# A helical minibinder against a UPF0231 family protein

The target was a UPF0231 family protein from Oceanospirillaceae. Its site combined strands bearing charged and hydrophobic side chains with an acidic stretch of loops and short helices.

Target sequence: MDYRFFYNERQLPCARLSMDHEAFGLWLTDELGADTEQLSRLLQAITSLEQGQQTDFQWQGRDFLLRLTRDDAEVIALVLLQDHSLEELEGEDLEFYDAESFAACGLDDFKELLSEWQEFLLD

The 92-residue starting binder met this surface mainly through helices 3 and 4.

Starting sequence: NRRRSDEDREEAFRELARDLEEARRELIEQGADESLLQIVERLIELAKSEENDRERRFIIKRLLVILIQALMKSGMNPAKFFRQFQQSIIEI

In silico complex, binder last:
């Protein structure tokens, strides 16, 4: 999993991932951001999953649902999980970016991603 | 205190396969184009595979995302299948 961390022109931390992991980059940038308290809670939740103290963990952000199990991590755009009438979508020129709507990886890889993000924020 | 059982996941795959077969028949009746039907047919093949492999699960989930988005854009309304496919993403 390739990722690149940087600060944008507004000095906000950004993540860009590639190869079907782009949604993790959006989630890191737009949902977790520099919230080190939430980052610590997520890392503690991962430890709890690894130790078998829980089977599932979820965090609903503004635009994404984060789902963690002992084996996997995924982010899913909330718009894909909501109940939509076809009339609500009619007349709109909707752009769907499948690479930006869903990403998944092993829990080990996600833990590494969050640890690298944490180190980046401390620099 | 343990992983989701293989039995639970296997049942979710069987349910997905049934839902996809029903959706395929309805989409053909509604005149869905070949590209949409190819997505459904690939999903059916993957859901029926006997190998419970993490990479296969992720490919299925990504294809379900693509299918949901294509159905939303096309304006096709295969009845209850949006909720069923959303449920499958969660359960698998």
């Amino acid at each position: 999993m390739d990722y690149r961390f940087f600060y944008n022109e507004r000095q906000l931390p950004c993540a860009r991932l590639s190869m079907d992991h782009e949604a993790f980059g959006l989630w890191l940038t737009d949902e977790l951001g520099a919230d080190t308290e939430q980052l610590s809670r997520l890392l503690q939740a991962i430890t709890s999953l690894e130790q078998g103290q829980q089977t599932d963990f979820q965090w609903q952000g503004r635009d994404f649902l984060l789902r963690l199990t002992r084996d996997d991590a995924e982010v899913i755009a909330l718009v894909l999980l909501q109940d939509h009438s076809l009339e609500e979508l009619e007349g709109e020129d909707l752009e769907f970016y499948d690479a930006e709507s869903f990403a998944a990886c092993g829990l080990d890889d996600f833990k590494e991603l969050l640890s690298e993000w944490q180190e980046f924020l401390l620099d | 205190n343990r992983r989701r059982s293989d039995e639970d996941r296997e049942e979710a795959f069987r349910e997905l396969a049934r839902d996809l077969e029903e959706a395929r028949r309805e989409l053909i009746e509604q005149g869905a184009d070949e590209s949409l039907l190819q997505i459904v047919e690939r999903l059916i093949e993957l859901a029926k595979s006997e190998e419970n492999d993490r990479e296969r699960r992720f490919i299925i989930k990504r294809l379900l995302v693509i299918l949901i988005q294509a159905l939303m854009k096309s304006g096709m309304n295969p009845a209850k299948f949006f909720r069923q496919f959303q449920q499958s993403i969660i359960e698998i």

All structures and binding changes described here were computed, and none was observed experimentally. Each mutant was built on and compared with the incumbent, the best design up to that point.

## The charged patches and the middle of helix 3

The first mutant, R57E/R62D, reversed two charges on helix 3. Binder Arg57 had formed a salt bridge with target Asp72, while Arg62 lay against target Asp20 and Phe102 and hydrogen-bonded to their backbones. The pair was predicted to impair binding severely. No reliable pose emerged, plausibly because the new carboxylates faced an already acidic surface.

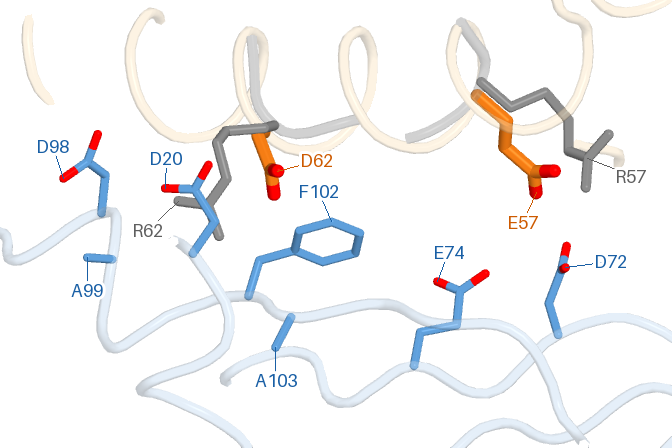
R57E/R62D overlaid on the incumbent's pose, with old side chains in gray, new ones in orange and target residues, including Asp20, Asp72 and Phe102, in blue. Here and below, any dashes link polar atoms that lie close in one sampled model; the text counts only contacts that most of the models share.

Q69L replaced a helix 3 glutamine that touched target Leu80 and Asp98 and hydrogen-bonded to Ser101. It was predicted to improve binding and became the incumbent. Leucine kept both packing contacts without the hydrogen bond, suggesting that nonpolar surface beside Leu80 was worth more.

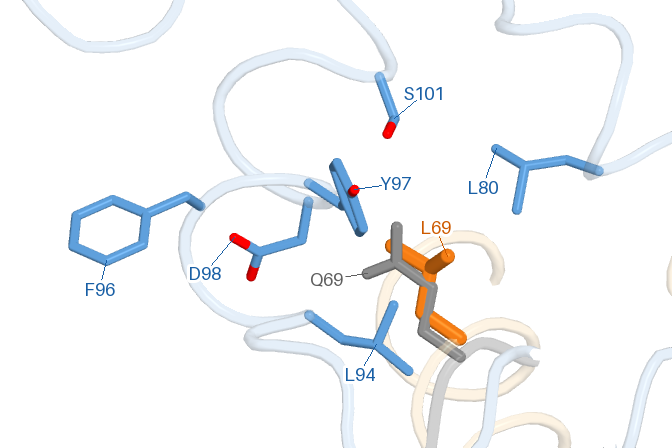
Q69L beside target Leu80, Asp98 and Ser101.

K73Y/R83N changed a helix 3 lysine resting on target Leu94 and a helix 4 arginine paired with target Asp83. Predicted binding was badly impaired, and the binder could not be placed with confidence. The lost charges or the bulky tyrosine could have been responsible.

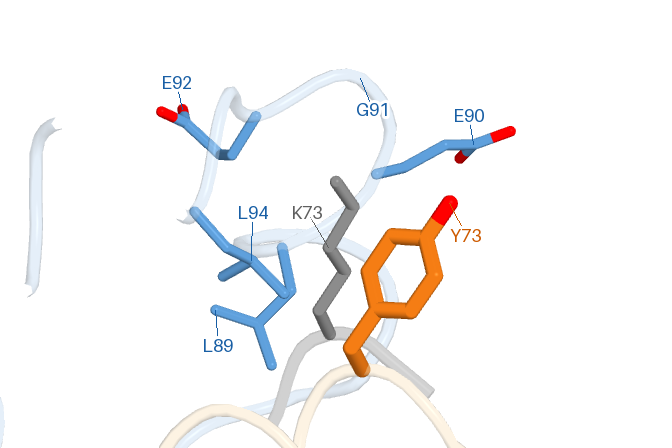
K73Y near target Leu89, Glu92 and Leu94.

K61F/R83D altered the same arginine together with Lys61 on helix 3, which formed a salt bridge with target Glu74, touched Phe102 and sat near the like-charged Arg67. The combination was predicted to impair binding greatly, leaving no dependable pose. Any relief of repulsion from Arg67 was probably outweighed by removing two salt bridges and setting an acid opposite target Asp83.

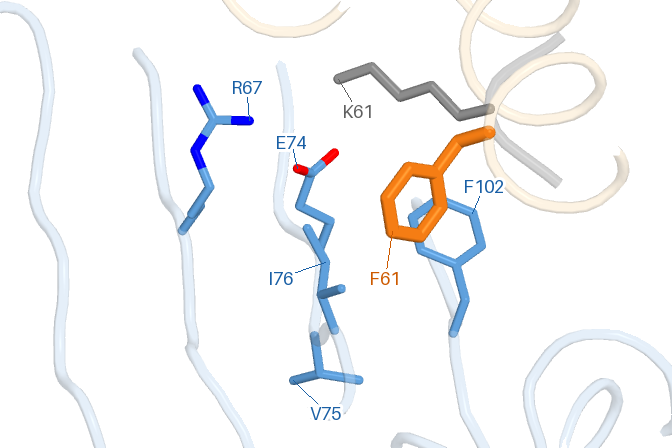
K61F overlaid on the incumbent's pose, with target Arg67, Glu74 and Phe102.

## Helices 3 and 4 around target Leu80

In V65T/I89M, the helix 3 valine had packed against target Leu80 and Phe102, while the helix 4 isoleucine only grazed target Arg67 and Ile76. Predicted binding improved, and both mutations were carried forward. Thr65 kept valine's partners and added target Asp98; Met89 reached target Phe102 and made a backbone hydrogen bond to Arg67. Elsewhere, binder Arg54 gained a hydrogen bond to the backbone of target Asp71 and binder Lys61 packed against Glu74, while binder Arg62 lost its bond to the Asp20 backbone. The broader packing may explain the gain, though neither mutation was tested alone.

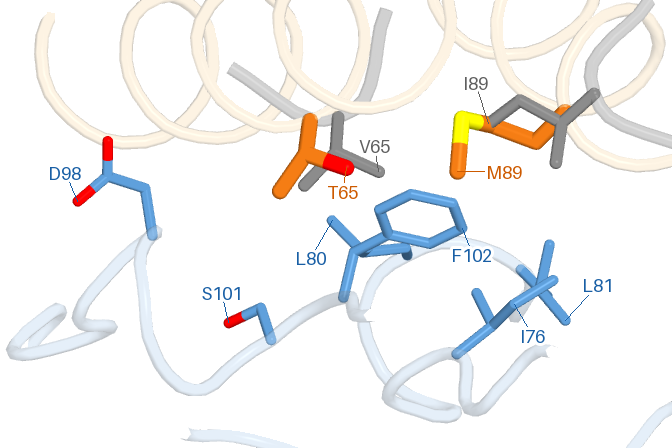
V65T/I89M with target Ile76, Leu80, Asp98 and Phe102.

T65L/A79I enlarged the new threonine, seated among target Leu80, Asp98 and Phe102, and a loop alanine with no lasting target contact. This was predicted to impair binding heavily. No convincing complex resulted, so crowding at either position remained only a guess.

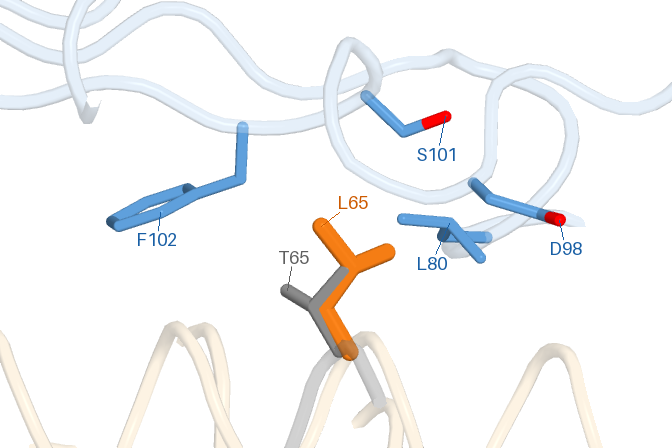
T65L among target Leu80, Asp98 and Phe102.

R83M/Q86M put two methionines on helix 4. Binder Arg83 now only brushed target Asp83, but Gln86 hydrogen-bonded to the backbones of target Leu80 and Gln82 and lay against Leu80 and Leu81. A large impairment of binding was predicted, with no trustworthy pose. Methionine's inability to replace those hydrogen bonds was one likely contributor.

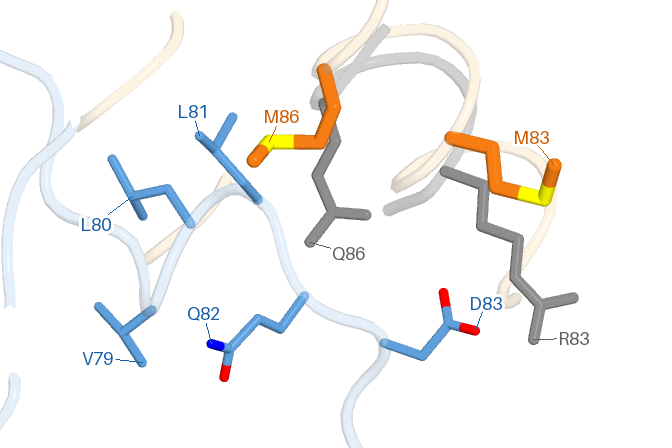
R83M/Q86M beside target Leu80, Leu81, Gln82 and Asp83.

## Along helix 3 and behind the interface

M72F exchanged a methionine near the end of helix 3 that touched target Val79, Leu89 and Phe96. This single mutation was predicted to impair binding severely. The binder found no reliable placement, suggesting that a rigid ring could not fit where the flexible chain had.

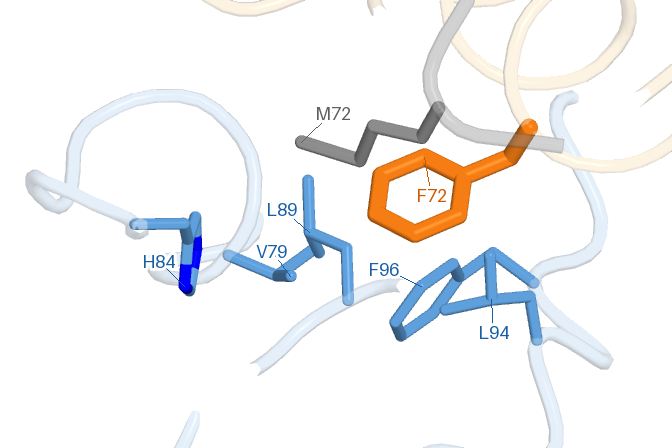
M72F overlaid on the incumbent's pose, with target Val79, Leu89 and Phe96.

I66A/A79G trimmed a helix 3 isoleucine lying against target Asp98, along with the loop alanine that lacked a steady partner. The pair was predicted to improve binding and joined the incumbent. Ala66 still touched Asp98 and Gly79 made no stable contact, so the contacts did not explain the gain. Less hydrophobic bulk beside a carboxylate, or a freer loop, might have helped.

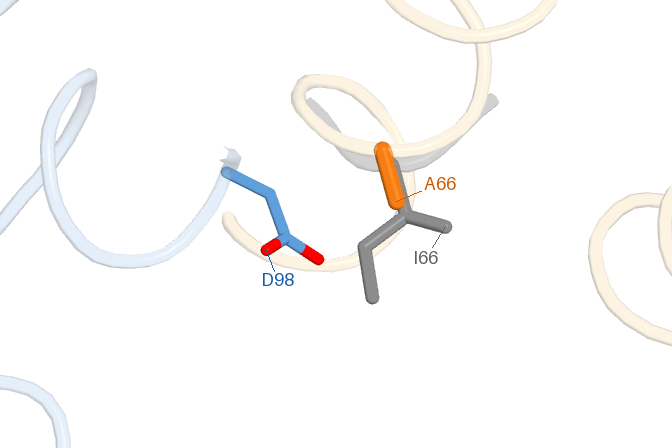
I66A next to target Asp98.

F58V/M72F changed two helix 3 residues: Phe58, which covered target Asp72, Ala104 and Cys105, and Met72, now resting on target Leu89. Modelled binding was greatly impaired, and the pose was uncertain. Judging from its earlier result, M72F could have sufficed.

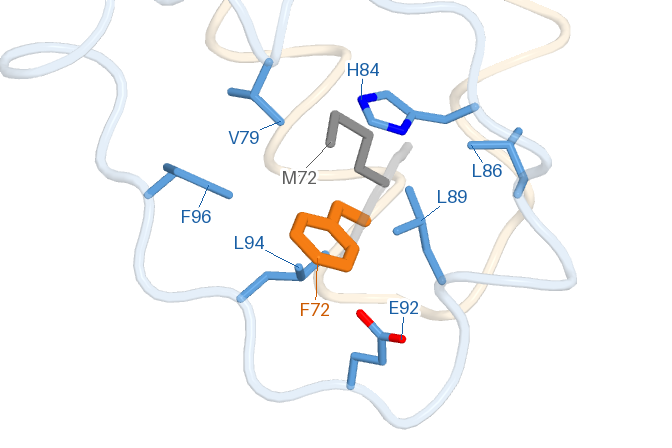
M72F overlaid on the incumbent's pose, near target His84, Leu89 and Phe96.

L36I/M72F paired that replacement of the methionine on target Leu89 with a mutation in helix 2, off the interface. It was predicted to impair binding sharply. The binder shifted, bringing Phe72 against target Arg67 and Ile76, which again suggested that the ring suited the original site poorly.

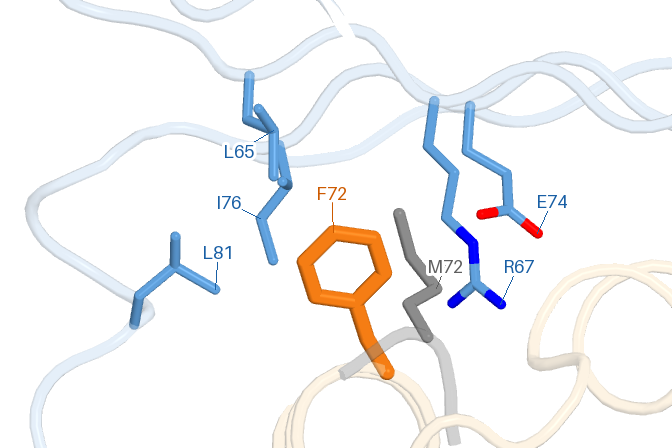
M72F with the old binder overlaid on the new pose, near target Arg67 and Ile76.

I60T altered a helix 3 isoleucine with no persistent target contact. The prediction was a large impairment of binding. Thr60 made no steady contact either, but binder Arg62 lost its packing against target Phe102. The isoleucine may have supported the helix from within the binder's own fold.

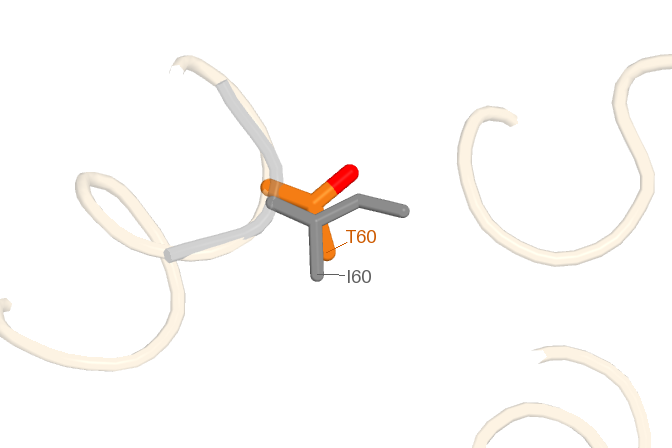
I60T, with no target residue close enough to draw.

E41D/M72F shortened a helix 2 glutamate outside the interface and again replaced the methionine touching target Leu89. Binding was predicted to be strongly impaired, and no credible pose emerged. The phenylalanine remained the simplest explanation.

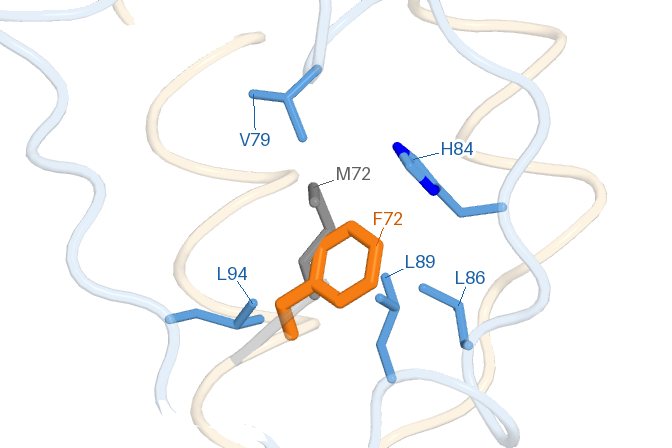
M72F overlaid on the incumbent's pose, beside target Val79, Leu89 and Leu94.

## The target's loops and the interface rim

Q86N shortened the helix 4 glutamine that touched target Leu80 and Leu81 and bonded to the Leu80 and Gln82 backbones. It was predicted to impair binding. Asn86 retained Leu81 and the Gln82 bond but lost Leu80, although binder Met72 picked up target Leu94. One methylene shorter, the amide apparently could not reach both backbone sites.

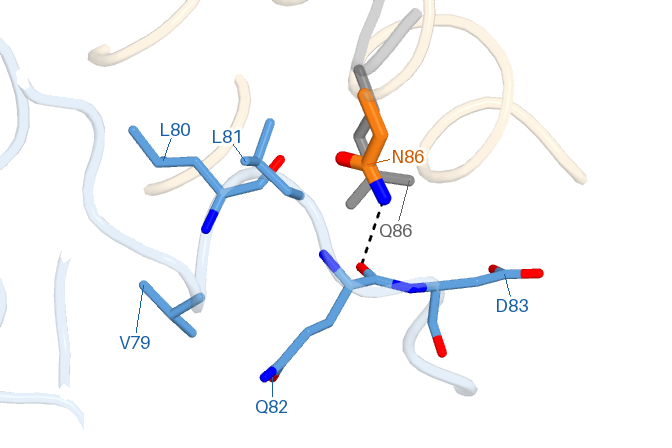
Q86N with target Leu80, Leu81 and Gln82.

R3S/R83P removed a loop arginine near the like-charged target Arg70 and the helix 4 arginine, which in this incumbent formed a salt bridge with target Asp83. The mutant was predicted to impair binding greatly. Neither new residue held a target contact. Binder Gln86 switched a backbone bond from Leu80 to Leu81, binder Leu69 and Lys73 lost contacts with target Phe96, and Met72 gained target Leu94. Besides removing the bridge, proline may have distorted helix 4.

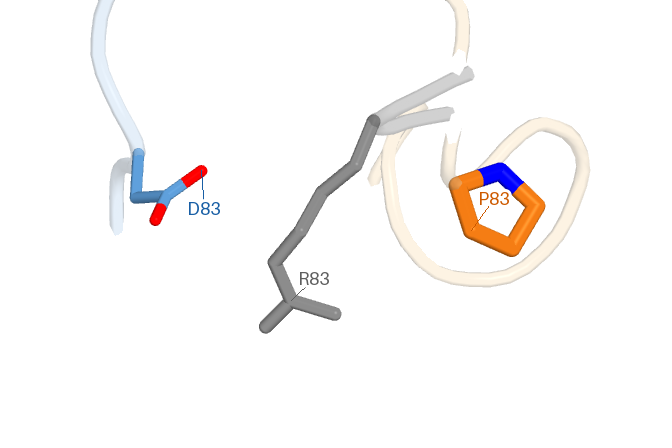
R83P opposite target Asp83.

L69K/N77V replaced the helix 3 leucine nestled among target Leu80, Phe96, Tyr97 and Asp98, and a loop asparagine hydrogen-bonded to target Glu87. Predicted binding was severely impaired. Lys69 bonded to target Ser101 and the Tyr97 and Asp98 backbones but left Leu80 and Phe96, while Val77 had no steady partner. Binder Thr65 and Ala66 also lost Asp98, and Lys73 its bond to the Phe96 backbone. As with glutamine, polar bonds at position 69 seemed a poor substitute for hydrophobic packing, although N77V may have contributed.

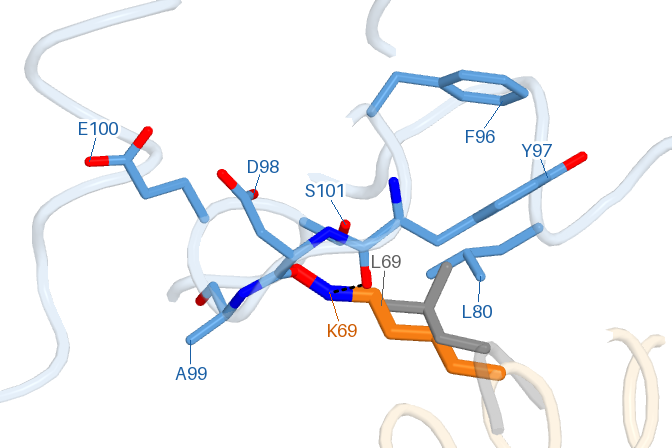
L69K among target Leu80, Phe96, Tyr97, Asp98 and Ser101.

F58V, now alone, removed the helix 3 ring covering target Asp72, Ala104 and Cys105. Predicted binding was essentially unchanged, and the incumbent stayed. Val58 kept only Ala104, and binder Ala66 lost target Asp98, so the ring's wider coverage appeared dispensable.

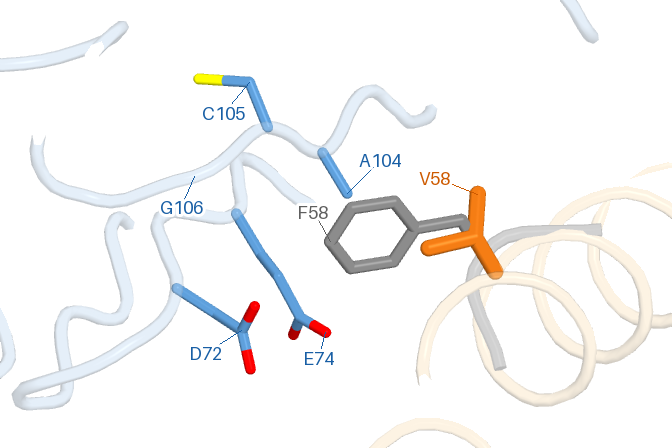
F58V beside target Asp72, Ala104 and Cys105.

M76S replaced a loop methionine that just skimmed target Leu86. It was predicted to leave binding about the same and was not kept. Ser76 made no lasting contact, suggesting that the glancing one had mattered little.

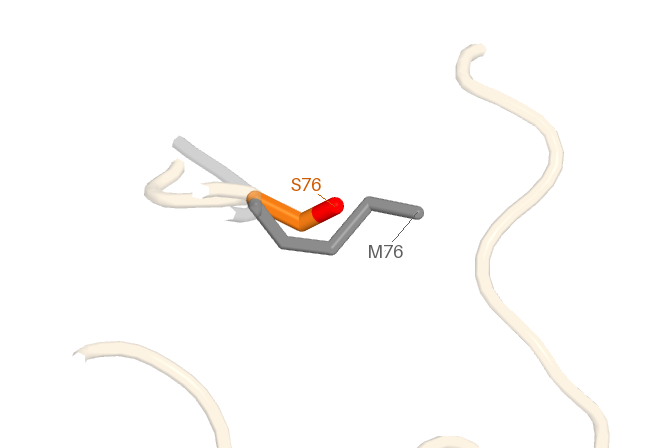
M76S, with no target residue near enough to show.

## The whole interface

The best design carried V65T/I66A/Q69L/A79G/I89M. It had a confidently modelled interface and was predicted to bind far better than the starting binder.

Final sequence: NRRRSDEDREEAFRELARDLEEARRELIEQGADESLLQIVERLIELAKSEENDRERRFIIKRLLTALILALMKSGMNPGKFFRQFQQSMIEI

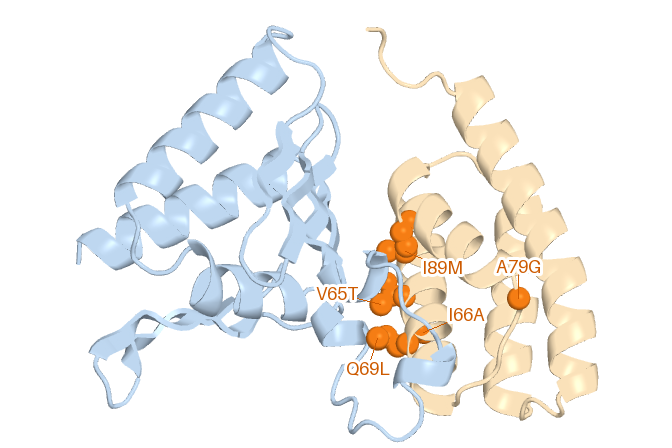
The final complex, with the target in pale blue, the binder in pale orange and side chains that differ from the start as orange spheres.

The predictions favored a binder whose helix 3 offered positive charges (Arg54, Arg57, Lys61 and Arg62) to target Asp72, Glu74 and Asp20. Further along, they favored hydrophobic Leu69 against target Leu80 and Phe96, and flexible Met72 against Leu89. On helix 4, the favored design used full-length Gln86 to reach the target backbone and Arg83 to pair with Asp83, while Met89 and Ile90 made backbone bonds to target Arg67. Compact Thr65 with Met89, and small Ala66 with Gly79, were supported only as pairs. Binder positions 58 and 76 tolerated smaller side chains.

The predictions disfavored phenylalanine at binder position 72, a shorter amide at 86 and threonine at 60, even though that position lay off the interface. With less certainty, because the mutations came in pairs, they also argued against lysine at 69, leucine at 65, proline in helix 4, and removing or reversing the positive charges that faced the target's acids.